Client: The target is a ubiquitin-like domain-containing protein from Caenorhabditis, possibly just one domain of it: MPDFSTQTEEFTPFSVISLDGTSHVAMSGKAAATVIRIKISYSSQTGKPLRNMRLCLRGRLLDDDETLASLDISPYTVFVAVIRDPNDSQVTRL

The starting binder is a nanobody, numbered sequentially along its chain: QVQLQESGGGLVQPGGSLRLSCIASGRTFSLFNMGWFRQVPGKERTFVSGILWSNGRTYYVNSVKGRFTISRDRAKNTVYLQMNSLKPEDTAVYYCAAKPRSSPTPYWGQGTQVTVSS

Here is the predicted structure of the unmutated complex.
Amino acid sequence: MPDFSTQTEEFTPFSVISLDGTSHVAMSGKAAATVIRIKISYSSQTGKPLRNMRLCLRGRLLDDDETLASLDISPYTVFVAVIRDPNDSQVTRL
Amino acid sequence: QVQLQESGGGLVQPGGSLRLSCIASGRTFSLFNMGWFRQVPGKERTFVSGILWSNGRTYYVNSVKGRFTISRDRAKNTVYLQMNSLKPEDTAVYYCAAKPRSSPTPYWGQGTQVTVSS
């Protein structure tokens, strides 16, 4: 089957994992999809709290309004979800 | 468990061409995508190209678009990378990657050296 996806909205697959490695969700998104949308979907699928969740990619914590296009993702991209308690002295650096 | 075997690397002059092959074996039933990364000594392995197994959609890093073409033969569990108009900047060890849907971490091959120099 020829690939005609260049004429329609294209989805790129990627993964989101928890910092401790106990959770993995395979997702996909269009170029305009934002970090907040990824966080919402991950929270919904895993039950992990959205509040204080940050996504990390390539050693950088991401802002909610960043897009998949601006992050130059590939099918091998892995986001790490970090959930931080504001008073937690056990914060683990990525 | 998936094993990957690359071939096709070598020494070529600028402007030349090479074709890399990667054959996957073992528990290949759930492969989701295959592709190529490359690594220059002292730097991280970086994405070059990938192909989704189910629909054949292709992805390229910008620096190789128009010069490299990824393709697959699903019956042989093989991915190819046709590299045209090679530049000295393409010199690297090229690694095949294969990723099942269930894992965020790809399986890696041993790598094949591509050297572009006069």

Where do they meet?

Consultant: The site spans target strand residues Thr12, Pro13, Ser15, Ile17, His24, Ala26, Met27 and Val78, and loop residues Glu10, Phe11, Ser74, Pro75 and Tyr76. The nanobody starts with all three CDR loops and its framework Phe37 and Phe47 in contact. Every structure and binding change here is a computed prediction, unconfirmed by measurement. Each step is compared with the parent, the best design so far.

Client: The first substitution is P104G in CDR3, where the proline rests against target Ile17, His24 and Val78. How would you characterise its effect?

Consultant: Very unfavourable: predicted binding suffers badly, and no reliable pose emerges. Glycine probably both empties that nonpolar contact and loosens the loop.

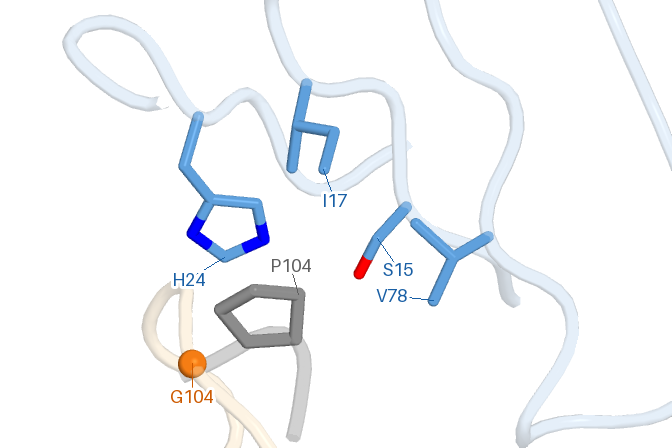
P104G overlaid on the parent's pose near Ile17, His24 and Val78, with the old side chain gray, the new orange and target residues blue. Throughout, dashed lines are the polar contacts of just the one model drawn; the text counts only contacts that most of the models share.

Client: Lys99 in CDR3 lies against target Tyr76. True or false: K99R changes binding very little.

Consultant: False; predicted binding improves, and this becomes the parent. Arginine keeps the Tyr76 contact and adds a hydrogen bond to target Ser15, plausibly thanks to its longer reach.

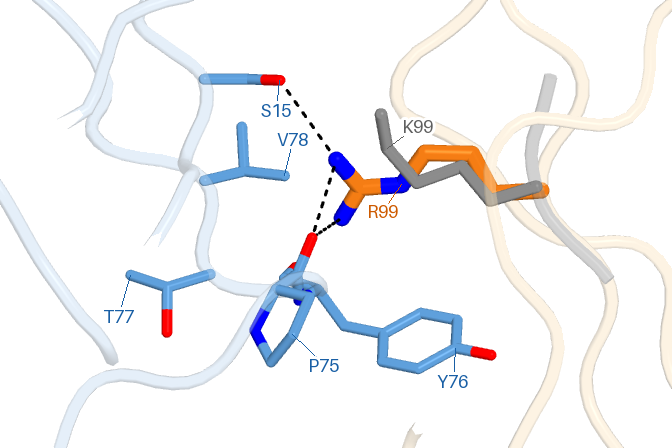
K99R with target Ser15, Pro75 and Tyr76.

Client: Thr58 in CDR2 only grazes target Glu10. If T58I were built, would it beat the parent?

Consultant: Probably not; it is predicted to fall far short, with no dependable pose. So faint a contact doesn't explain that, though the larger, greasier side chain might disturb CDR2.

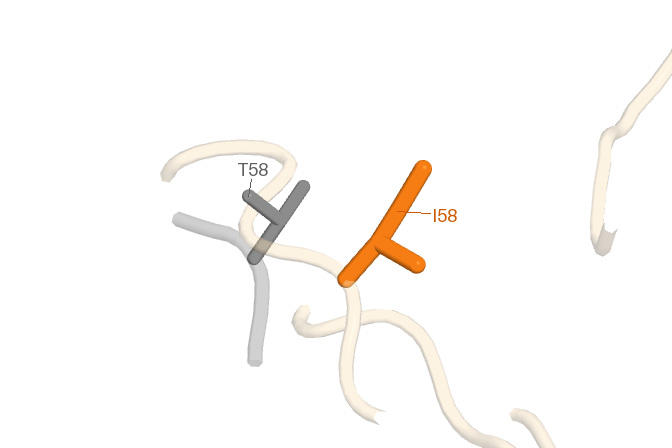
T58I, with no target residue close enough to draw.

Client: Asn33 in CDR1 hydrogen-bonds to the target's Pro75 backbone and to Tyr76, which it also leans on. Any benefit from N33L?

Consultant: Yes, a large predicted benefit, so it is carried forward. Leucine nestles against Pro75 and Tyr76. Its nonpolar shape seems to suit those rings well enough to outweigh the lost hydrogen bonds. Elsewhere, binder Leu52 stops packing against target Pro13, and Arg99 loses its Ser15 bond and close Tyr76 contact.

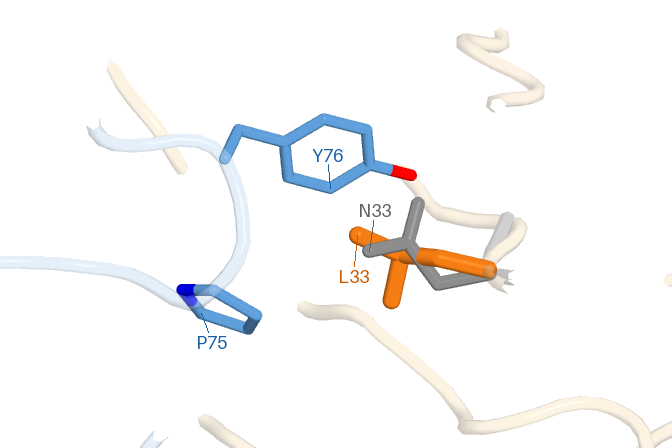
N33L with target Pro75 and Tyr76.

Client: With Leu33 against target Pro75 and Tyr76, is L33Y harmful or helpful?

Consultant: Very harmful, by the prediction, and the pose becomes uncertain. A rigid aromatic ring is probably too big for the space leucine fills.

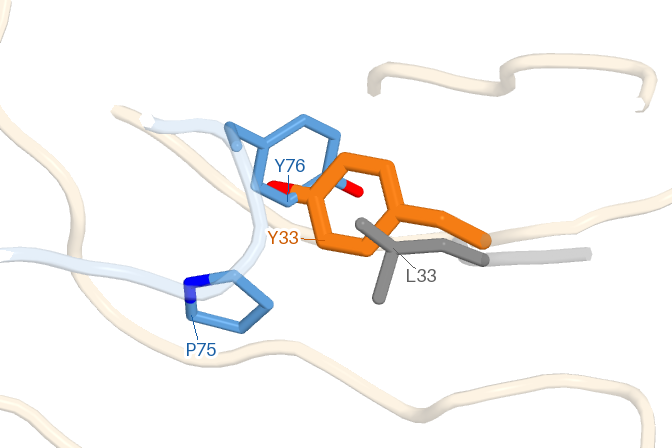
L33Y overlaid on the parent's pose beside target Pro75 and Tyr76.

Client: Ser103 in CDR3 brushes target His24. What is the effect of S103T?

Consultant: Neutral: predicted binding is essentially unaltered, and the parent stays. Threonine brushes His24 just as lightly, so its extra methyl seems to find nothing useful.

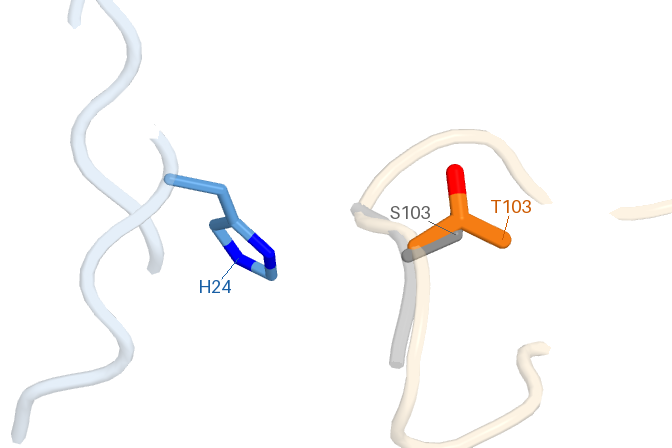
S103T beside target His24.

Client: Next is F32A/L33A/R57I/R99H. In CDR1, Phe32 contacts target Pro13, and Leu33 contacts Pro75 and Tyr76. Arg57 in CDR2 skims target Glu9, Glu10 and Phe11, while Arg99 skims Ser15, His24, Pro75 and Tyr76. Is it true that little changes?

Consultant: False; predicted binding deteriorates sharply, and the nanobody sits differently. Ala32 just reaches target Phe11, Ala33 grazes Pro13 and Tyr76, Ile57 has no lasting contact, and His99 lies against Pro13. Stripping nonpolar bulk from CDR1 is a plausible cause, but the substitutions can't be separated.

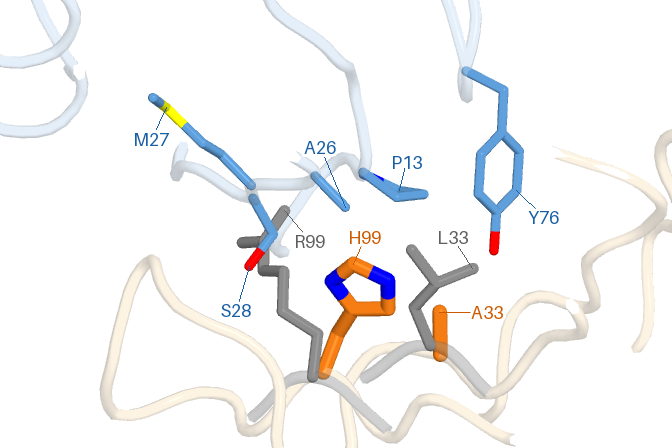
R99H and L33A near target Pro13, Ala26 and Tyr76, with the parent laid onto the variant's pose.

Client: The backbone of Gly35 in CDR1 hydrogen-bonds to target Tyr76. Would G35P outdo the parent?

Consultant: Unlikely; it is expected to be far weaker, and has no trustworthy pose. Proline lacks a backbone NH and restricts the chain, either of which could spoil that bond.

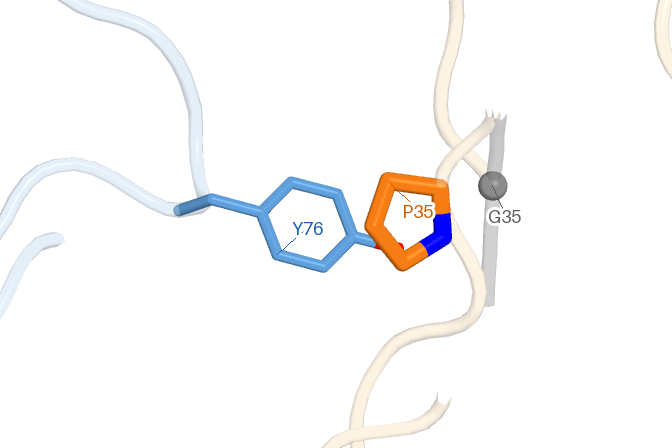
G35P overlaid on the parent's pose beside target Tyr76.

Client: Back to Ser103 and its light touch on target His24. Does S103R bring any benefit?

Consultant: No predicted benefit, no harm, so serine stays. Arginine also only grazes His24. Tolerance of such different side chains suggests this position faces mostly solvent.

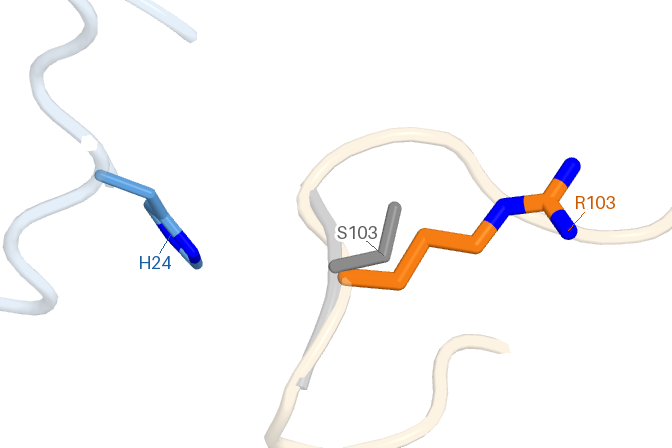
S103R beside target His24.

Client: Thr58 has no persistent target contact in the current parent. Does T58A help or hurt?

Consultant: Neither, according to the prediction, and it isn't kept. Alanine makes no regular contact either. The threonine hydroxyl looks dispensable, so isoleucine's trouble may have been its bulk.

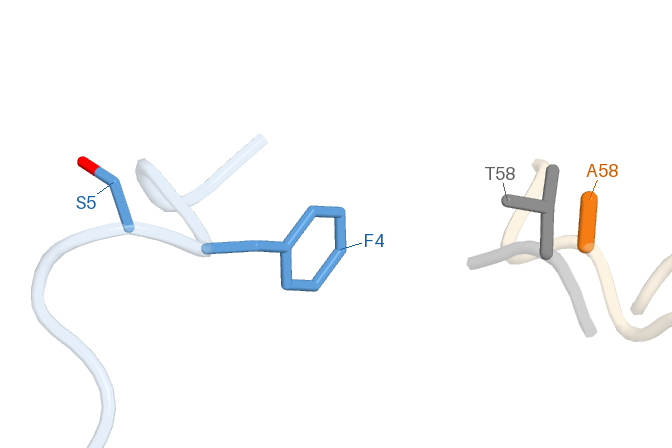
T58A with target Phe4 and Ser5.

Client: Consider G56P/R57G/Y59G/P106D. In CDR2, Gly56 has no stable contact and Arg57 skims target Glu9 to Phe11. Tyr59 hydrogen-bonds to the target's Phe11 backbone and covers Thr12, Pro13 and Pro75. Pro106 in CDR3 rests on target Tyr76. How do you rate the effect?

Consultant: Strongly unfavourable in the model, with no settled pose. The set removes an aromatic contact, alters CDR2's flexibility and puts a charge beside Tyr76. Any of these could contribute.

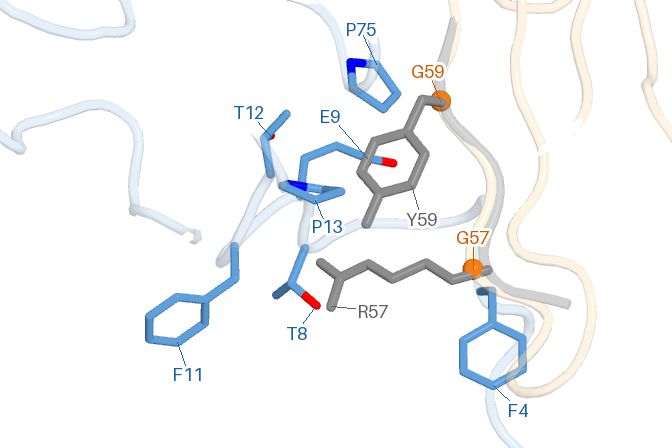
Y59G and R57G overlaid on the parent's pose near target Glu9, Phe11, Thr12, Pro13 and Pro75.

Client: In G56L/R57Y/T58Q/A97V, Gly56 and Thr58 start without steady contacts, and Arg57 with faint ones to target Glu9 to Phe11. Ala97 in CDR3 touches target Tyr76 and hydrogen-bonds to it through its backbone. True or false: binding hardly moves.

Consultant: False; computed binding drops steeply, and the placement is unreliable. Valine may crowd Tyr76, or the CDR2 changes may distort that loop; this step can't say which.

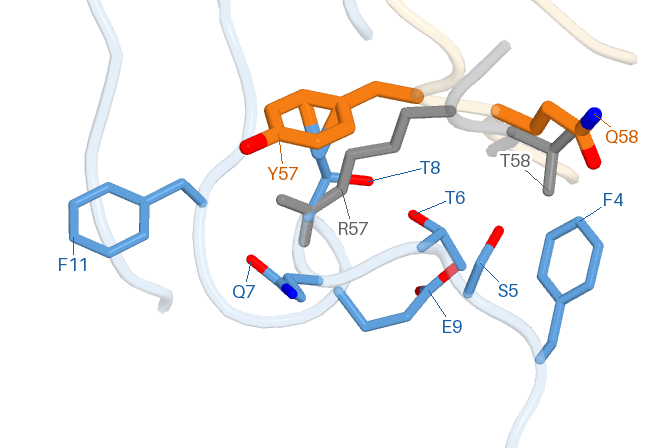
R57Y and T58Q near target Phe4 to Glu9 and Phe11.

Client: Now L33V/G35R/Y59R/P106D. Leu33, Gly35 and Pro106 all contact target Tyr76, Leu33 also meets Pro75, and Tyr59 spans target Phe11 to Pro13 and Pro75. Would this variant beat the parent?

Consultant: Probably not; the prediction puts it far behind, without a credible pose. Placing charges against a largely uncharged, ring-rich surface is likely costly, though no single substitution can be blamed.

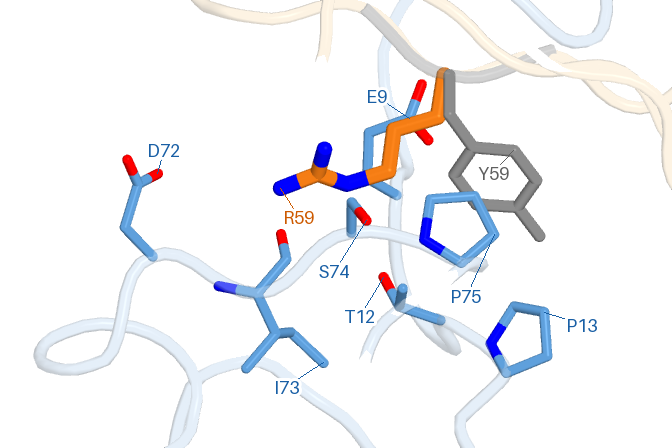
Y59R overlaid on the parent's pose near target Thr12, Pro13 and Pro75.

Client: Met34 in CDR1 now makes only slight contact with target Tyr76. Anything to gain from M34W?

Consultant: No predicted gain or loss, so methionine stays. Trp34 hydrogen-bonds to Tyr76, and binder Ser102 to target His24. Both bonds use the binder's backbone, which may be why the bigger side chain adds nothing.

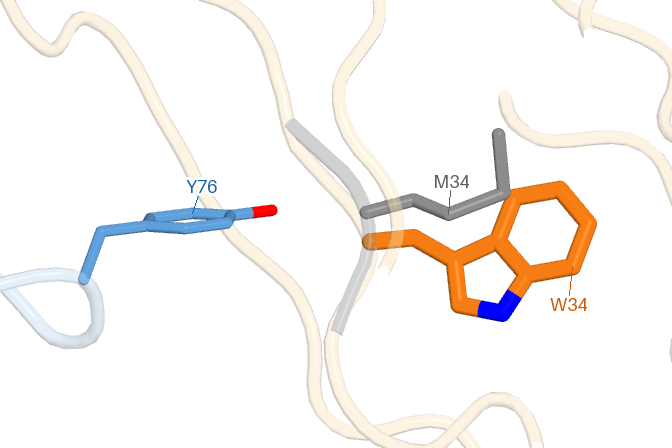
M34W beside target Tyr76.

Client: Arg99 sits loosely by target Ser15, His24, Pro75 and Tyr76. Is R99W helpful or harmful?

Consultant: Severely harmful, the model suggests, leaving no convincing pose. A slender, flexible chain can presumably thread between those residues where a broad indole cannot.

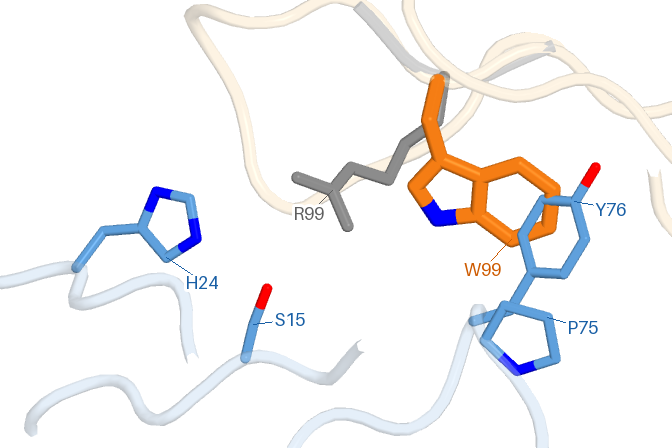
R99W overlaid on the parent's pose among target Ser15, His24, Pro75 and Tyr76.

Client: Tyr59 bonds to the target's Phe11 backbone and lies across Thr12, Pro13 and Pro75. How would you describe Y59K?

Consultant: Very unfavourable: predicted binding falls a long way, and the pose is in doubt. Prolines pair well with a flat aromatic face, which a charged, flexible lysine probably can't replace.

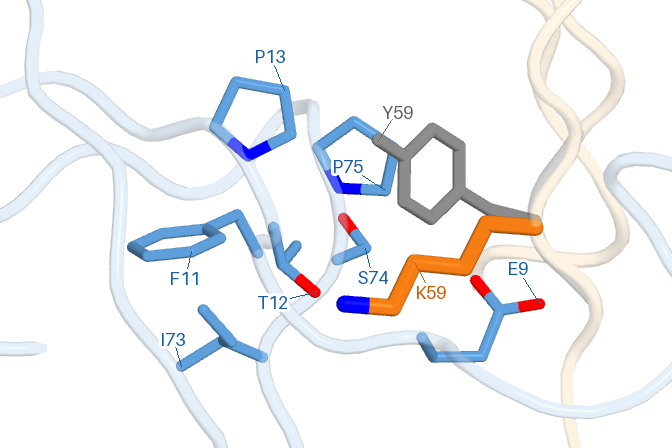
Y59K overlaid on the parent's pose near target Phe11, Thr12, Pro13 and Pro75.

Client: Ala97 sits against target Tyr76 and bonds to it through the backbone. True or false: A97F makes little difference.

Consultant: False; modelled binding worsens greatly, with no firm pose. Phenylalanine likely takes up the room Tyr76 needs.

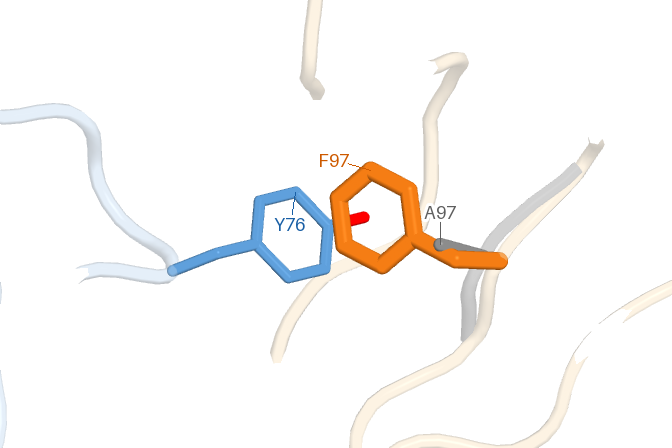
A97F overlaid on the parent's pose beside target Tyr76.

Client: Take W53L/Y59W/A97S/R99K. Trp53 in CDR2 has no consistent contact. Tyr59 bonds to target Phe11 and covers Thr12, Pro13 and Pro75. Ala97 touches and bonds to target Tyr76, and Arg99 grazes it along with Ser15, His24 and Pro75. Would this beat the parent?

Consultant: Most likely, yes; predicted binding improves, and it becomes the parent. Leu53 still has no steady contact. Trp59 covers the same patch but lacks the bond to the Phe11 backbone, which binder Arg57 now makes. Ser97 keeps alanine's contacts, Lys99 packs against Tyr76, and binder Ser102 gains a backbone bond to target His24. Keeping 59 aromatic and 97 small probably preserves the fit, but the gain belongs to the set.

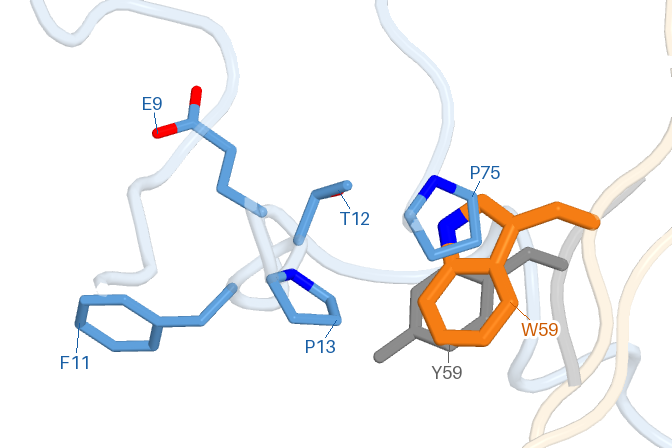
Y59W with target Phe11, Thr12, Pro13 and Pro75.

Client: Which design is best overall?

Consultant: That one, with a confidently modelled interface and predicted binding far better than the start. It carries N33L/W53L/Y59W/A97S, with position 99 back to lysine. Its sequence is: QVQLQESGGGLVQPGGSLRLSCIASGRTFSLFLMGWFRQVPGKERTFVSGILLSNGRTWYVNSVKGRFTISRDRAKNTVYLQMNSLKPEDTAVYYCSAKPRSSPTPYWGQGTQVTVSS

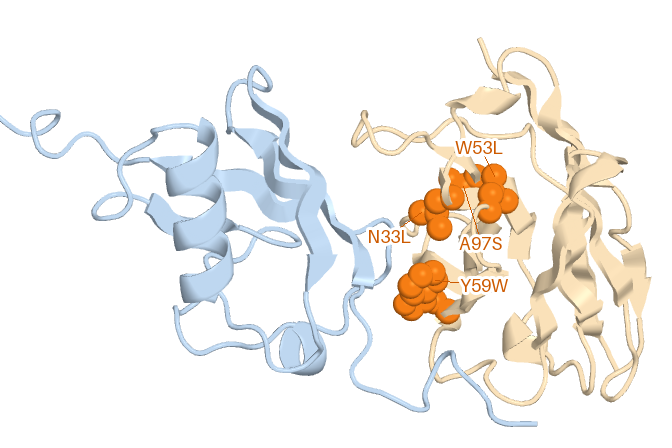
The final complex, with the target pale blue, the binder pale orange and side chains that differ from the start as orange spheres.

Client: So what does this target want from a binder?

Consultant: The predictions favour a snug pocket for target Tyr76, formed by binder Leu33, Phe37, Phe47, Lys99 and Pro106, with backbone hydrogen bonds from positions 35 and 97. They favour leucine at 33, glycine at 35, a small alanine or serine at 97, and a flexible lysine or arginine at 99.

Beside that pocket, they favour an aromatic at 59 over target Thr12, Pro13 and Pro75, and proline at 104 against target Ile17, His24 and Val78. In the final model, binder Phe32 also covers target Pro13, and Arg57 forms a salt bridge with target Glu10, though neither was changed alone. Positions 34 and 103 look tolerant.

They argue against aromatic bulk at 33, 97 or 99, proline at 35, glycine at 104, lysine at 59 and isoleucine at 58. Overall, the predictions favour side chains that fit the target's rings closely without crowding them, even at the cost of a hydrogen bond.